Side-chain replacements in a nanobody modelled against a Double Cache domain

The starting design was a nanobody of 118 residues, placed against a Double Cache domain-containing protein from Methanomicrobiales.

Target sequence: MRTREQVTELVNLTAGAMEKDAPGTIARINAGEHPFWDRENRALYVFVYDTNVTIVAEADNPRLIGVNMKGKTDVAGTPFREQIVEKALAGGTGWVDYIWMIPDRNGVYSKSAYFRRVEGSDSATYIVASGMYTPCAE

Starting nanobody: EVQLQESGGGLVQAGGSLRLSCAASGSGLTPKIMGWYRQAPGKQREVVAVISIYGGRLYVDSVKGRFTISRDNAKNTVYLQMNSLKPEDTAVYYCNVQLDWYGVDEEWGKGTLVTVSS

This is the structural model for those sequences.
């Protein structure tokens, strides 16, 4: 089972890689490479926004790359991506909770995402994030 | 392109029932998520109920036990059975469909007015 520590460790590892080589790290995330998409737990993956809430990297769905998510919410109306970017710009790191429907038999879950602001090697500001389902108990 | 046809709104007395329907056509894909949202005058639009292609359901607390969402995947149609209606349920009800799990390819209906009189 994933823990909050595994999520924060993945985000911190990715933020460090972005500081060293943002374009290369983005390409590896978008290719679905380990460790940015976990080999054992396919729900543990990295996603990256720019400061305009545009998806820069999305390991689990490459169709989303380049999509601006302003105005988009979870099914309950929570604008969690805007909250992630706003909170990252204000405080650097944090957690956001939202509702996520995934393609499995039961369909509706709570999710928590950890985010971290980082200045990439290209001098751009990125928000790196990853999430976990709750209450996934281990 | 997906088109949505909503029906079933109207005027009803408190305690009464209405059934909303919304048929999606045009894309050839079965929507991943279908649902109903409502907006009362002067308020933000809020979720009422959503249902995934696999039958997972979410309801806002104020309608639990009174409203039931269902879908017919063969007809790409979502239904909202609204029982024990209250004046507080008065709003324009909007159908929403999402062709993906992320809300990128989504469509909204034009809305159908539900008025619940005391």
């Amino acid at each position: 089972m994933r823990t909050r520590e595994q999520v924060t460790e993945l985000v911190n590892l990715t933020a460090g890689a972005m500081e060293k080589d943002a374009p290369g790290t983005i390409a590896r995330i978008n290719a679905g490479e380990h460790p940015f998409w976990d080999r054992e737990n396919r729900a543990l993956y990295v996603f990256v926004y720019d400061t305009n809430v545009t998806i820069v990297a999305e390991a689990d769905n490459p169709r989303l790359i380049g999509v601006n998510m302003k105005g988009k919410t979870d099914v309950a109306g929570t604008p969690f991506r805007e909250q992630i970017v706003e909170k990252a710009l204000a405080g650097g790191t944090g957690w956001v909770d939202y509702i996520w429907m995934i393609p499995d038999r039961n369909g509706v879950y709570s999710k928590s995402a950890y985010f971290r602001r980082v200045e990439g090697s290209d001098s751009a500001t990125y928000i790196v994030a990853s999430g976990m389902y709750t209450p996934c108990a281990e | 392109e997906v088109q949505l046809q909503e029906s079933g709104g109207g005027l009803v007395q408190a305690g009464g029932s209405l059934r909303l329907s919304c048929a999606a056509s045009g894309s050839g894909l079965t929507p991943k998520i279908m649902g109903w949202y409502r907006q009362a005058p002067g308020k933000q639009r809020e979720v009422v109920a959503v249902i995934s292609i696999y039958g997972g359901r979410l309801y806002v607390d104020s309608v639990k036990g009174r409203f039931t969402i269902s879908r017919d995947n063969a007809k790409n149609t979502v239904y909202l059975q609204m029982n024990s209606l209250k004046p507080e349920d008065t709003a324009v009800y909007y159908c929403n469909v999402q062709l993906d799990w992320y809300g990128v390819d989504e469509e909204w209906g034009k809305g159908t007015l539900v008025t619940v009189s005391s």

Residues are numbered sequentially along each chain, without an antibody numbering scheme. All structures and binding outcomes here were predicted computationally, and none was measured.

The nanobody's I33 in CDR1 and V50 in CDR2 rested against target V75 and M101. From the framework, Y37 hydrogen-bonded to the backbone of target V75, and V47 met target A76. CDR2 residues S52, Y54 and L58 covered target M101, P103, D104 and V108. In CDR3, W101 lay on target M101 and P103, Y102 on target N61, L64 and W100, and V104 on target V67 and M69. Each trial made a replacement in the parent, the best design up to that point.

The first trial, D100F in CDR3, sharply reduced predicted binding. The aspartate had no stable contact with the target. The phenylalanine reached target R63, but binder I33 lost target V75, and binder V104 lost target V67 and M69. The new contact probably came at the cost of a disturbed loop.

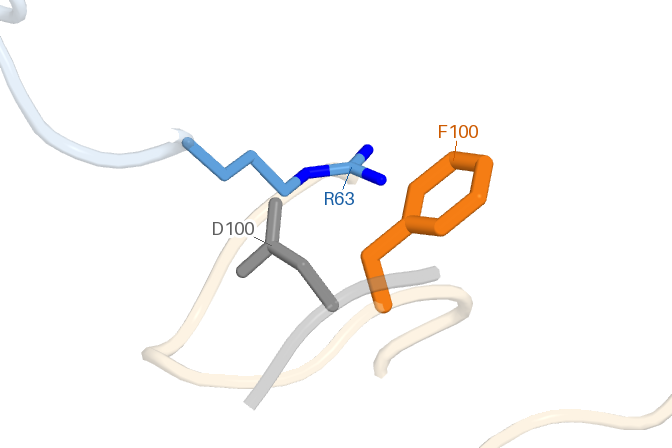
D100F near target R63, with the old side chain in gray, the new one in orange and target residues in blue. In every panel, a dashed line is a polar contact in that particular model; the description keeps to bonds found in a majority of the models.

With S52R in CDR2, computed binding went far down. The small serine had sat against target M101, whereas the arginine variant could not be placed reliably. A long, charged side chain may not fit there, though the uncertain structure left this open.

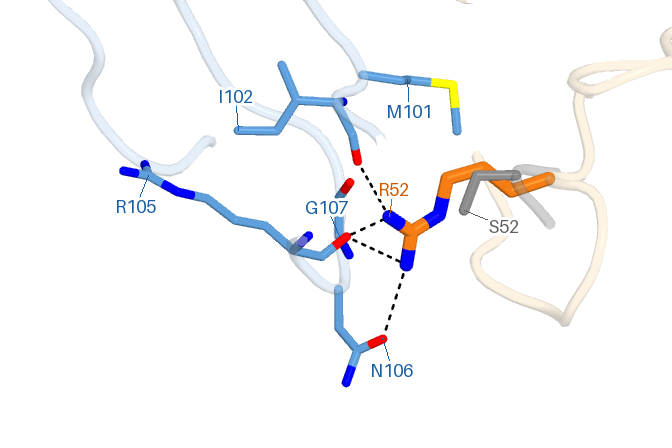
S52R with target M101, I102, R105, N106 and G107.

V104Q in CDR3 was disfavored by the calculation. Valine had nestled against target V67 and M69, while glutamine only grazed these and K72. Binder Y54 and L58 gained contacts, but binder V50 lost target M101. A polar amide seemed a poorer partner for this hydrophobic patch.

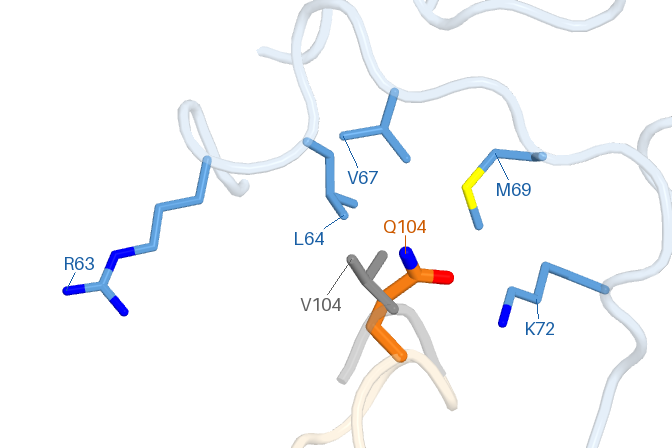
V104Q with target L64, V67, M69 and K72.

W101F, also in CDR3, left predicted binding essentially unchanged. The smaller ring kept target P103 but gave up target M101, and the backbone of binder Y102 gained a hydrogen bond to target R81. These changes may have balanced, and tryptophan was retained.

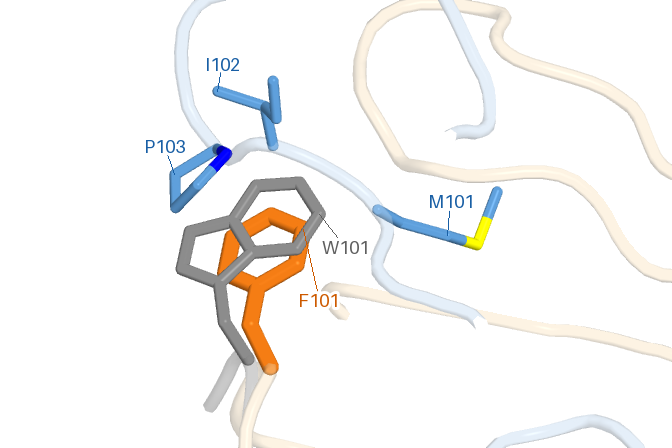
W101F with target M101, I102 and P103.

The CDR3 replacement D105T improved predicted binding and entered the parent. Neither aspartate nor threonine touched the target consistently, so the contacts did not explain the gain.

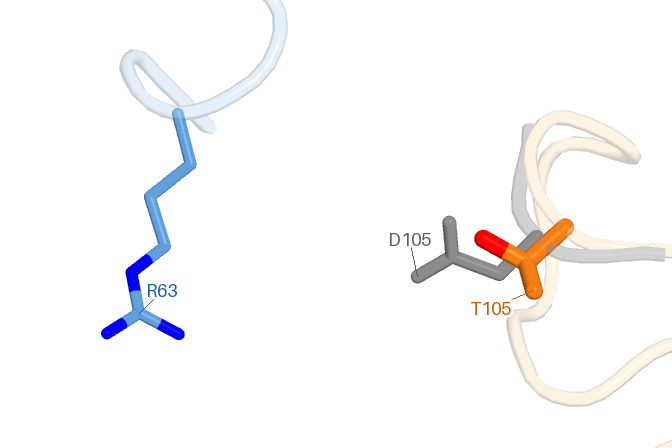
D105T with target R63.

Computed binding went up with Q98R in CDR3, which was carried forward alongside D105T. Glutamine had only brushed target V75. Arginine lay against that valine and hydrogen-bonded to target T73 and to the backbones of T73 and D74. Its long chain and terminal donors appeared well suited to a loop offering both a nonpolar side chain and backbone carbonyls.

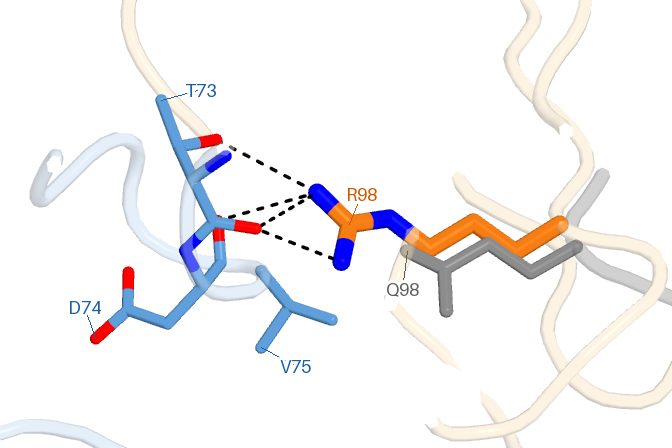
Q98R with target T73, D74 and V75.

R98H at the same position made the modelled interface deteriorate greatly. Histidine kept only a faint contact with target V75 and none of arginine's hydrogen bonds, and binder V104 lost target V67. The shorter side chain presumably could not reach the loop's acceptors.

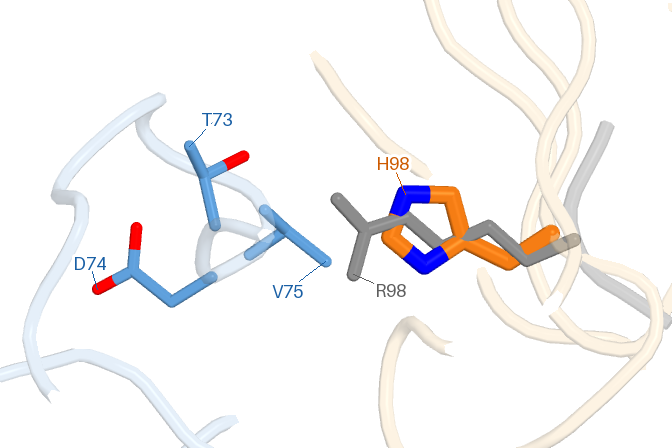
R98H with target T73, D74 and V75.

Y54D in CDR2 was favored by the calculation and joined D105T+Q98R in the parent. Like tyrosine, aspartate lay against target P103 and D104, but it added a hydrogen bond to the D104 backbone. A short carboxylate can accept a bond from a backbone amide, which may explain why it suited a site beside another acid.

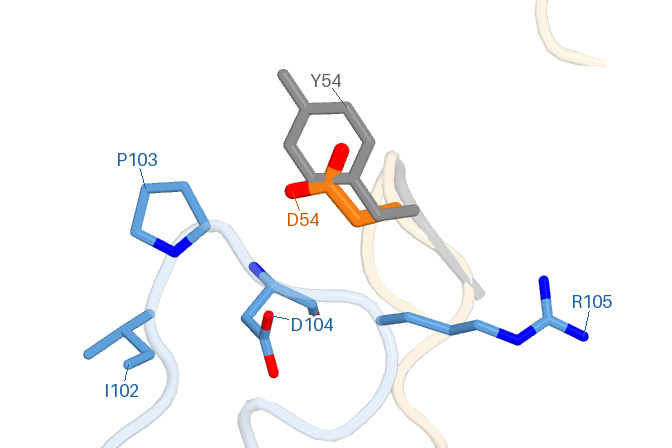
Y54D with target P103, D104 and R105.

Reversing that charge with D54K reduced predicted binding. Lysine lost the hydrogen bond and merely skimmed target P103, R105 and N106. Binder S52 regained target M101, but the parent's backbone bond between binder G56 and target R105 disappeared, as did the contact of binder W101 with target I102. Lysine cannot act as an acceptor, and target R105 may also have repelled it.

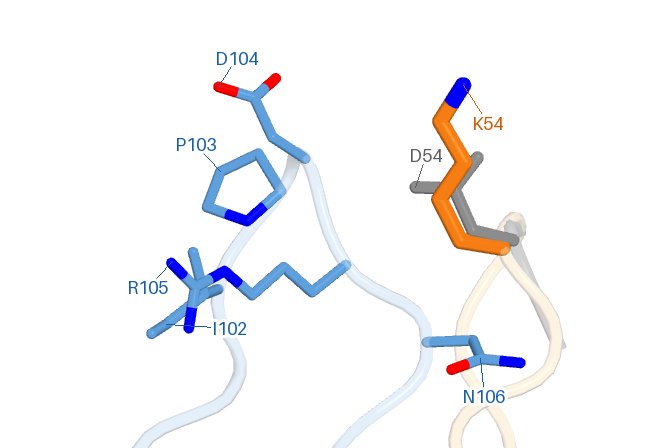
D54K with target P103, D104, R105 and N106.

I33W in CDR1 brought a large fall in computed binding. Isoleucine had bridged target V75 and M101, whereas tryptophan touched V75 and V108. Binder V50 also lost target M101, and binder D54 lost target P103 and its hydrogen bond to target D104. The bulky ring probably pushed its neighbors out of position.

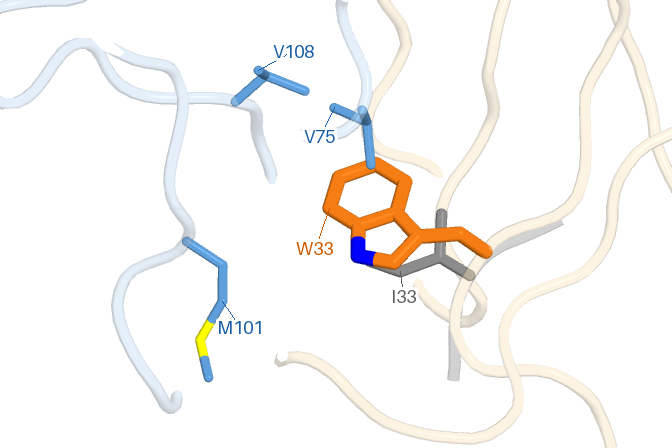
I33W with target V75, M101 and V108.

Predicted binding stayed about the same with G103S in CDR3. Glycine had lightly touched target K72. Serine hydrogen-bonded to the backbone of target T73, and binder Y102 picked up target D60. An added hydrogen bond thus did not guarantee a gain, and the parent kept glycine.

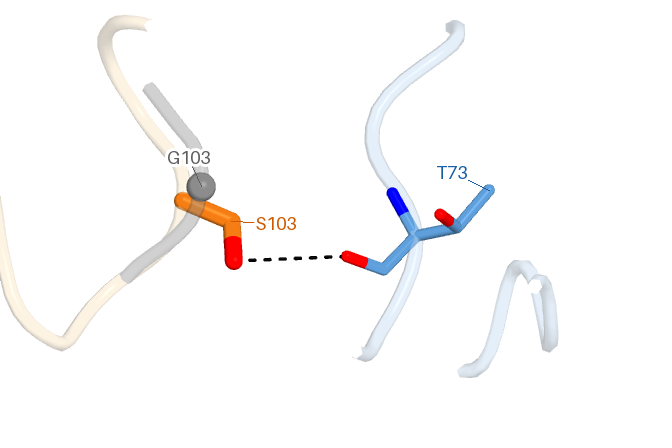
G103S with target T73.

The modelled interface deteriorated with R98W in CDR3. Tryptophan lay against target D74 and V75 but reproduced none of arginine's hydrogen bonds. The backbone of binder G56 also lost its bond to target R105, and that of binder Y102 its bond to target R81. Broad surface contact apparently could not substitute for the polar anchoring.

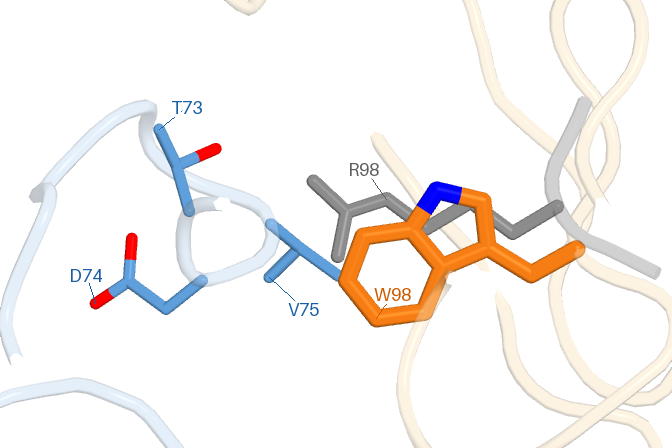
R98W with target T73, D74 and V75.

I33L in CDR1 was strongly disfavored by the calculation. Leucine kept target M101 but lost V75, while binder G56, W101 and Y102 lost their links to target R105, I102 and R81, respectively. Leucine matches isoleucine in size but branches farther from the backbone. Taken with I33W, this suggested that the position required a particular shape as well as hydrophobicity.

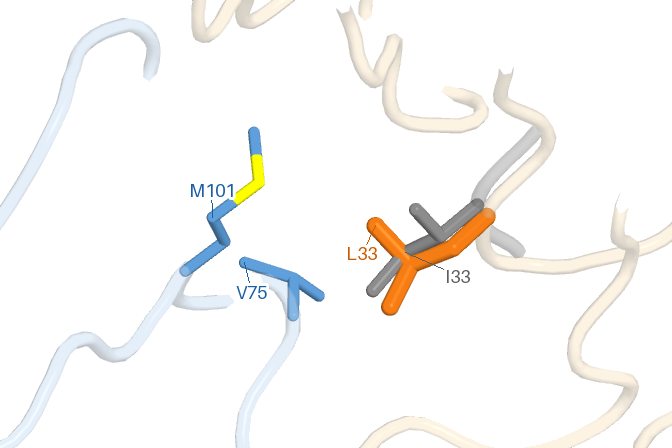
I33L with target V75 and M101.

W101N in CDR3 lowered computed binding steeply. Tryptophan had covered target M101, I102 and P103, while asparagine met target W100 and M101. Binder D54 and Y102 found new partners in target N106 and E58, but binder I33 and V50 lost target M101, and binder D54 lost target P103. Since phenylalanine had been tolerated in an earlier parent, a ring against the proline seemed to be what mattered.

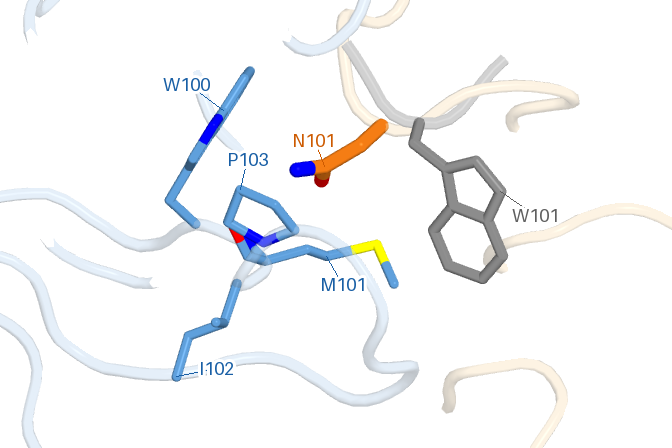
W101N with target W100, M101, I102 and P103.

Predicted binding was greatly reduced by R98Y in CDR3. Tyrosine kept target V75 but formed none of arginine's hydrogen bonds, and binder V50 and D54 lost target M101 and P103, respectively. As with histidine and tryptophan, a rigid ring seemed unable to stand in for arginine. The contacts did not show why tryptophan had cost the least.

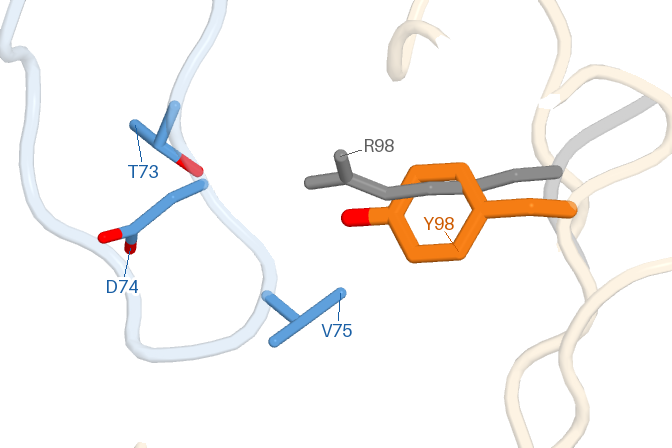
R98Y with target T73, D74 and V75.

The best design overall was Y54D+Q98R+D105T. Its predicted binding was far better than that of the starting nanobody, and its interface was modelled with confidence.

Final nanobody: EVQLQESGGGLVQAGGSLRLSCAASGSGLTPKIMGWYRQAPGKQREVVAVISIDGGRLYVDSVKGRFTISRDNAKNTVYLQMNSLKPEDTAVYYCNVRLDWYGVTEEWGKGTLVTVSS

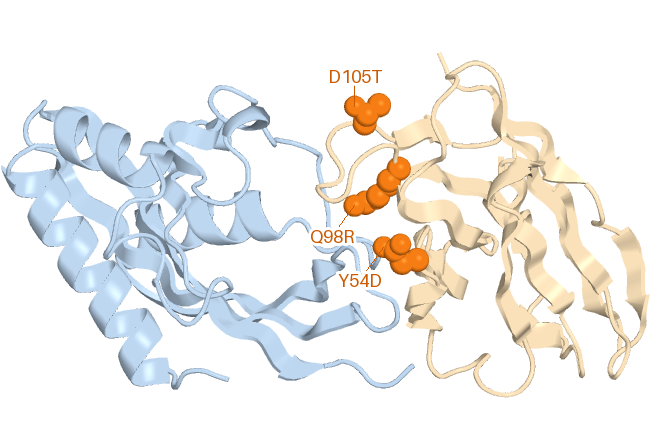
The final complex, with the target in pale blue, the binder in pale orange and side chains that differ from the start as orange spheres.

Against this target, the predictions favored a closely fitted hydrophobic center bordered by hydrogen bonds to loop backbones. The center called for isoleucine at binder position 33, spanning target V75 and M101, an aromatic ring at 101 over target P103, and a nonpolar side chain such as valine at 104 against target V67 and M69. Binder Y37, V47, V50, G56, L58 and Y102 also contributed contacts but were never varied. At the borders, the calculation preferred arginine at binder 98 for target T73 and D74, and aspartate at binder 54 for the backbone of target D104. It also preferred threonine to aspartate at binder 105, for no evident reason. It disfavored, on the binder, a bulkier or differently branched residue at 33, arginine at 52, lysine at 54, aromatic rings at 98, phenylalanine at 100, and polar amides at 101 and 104.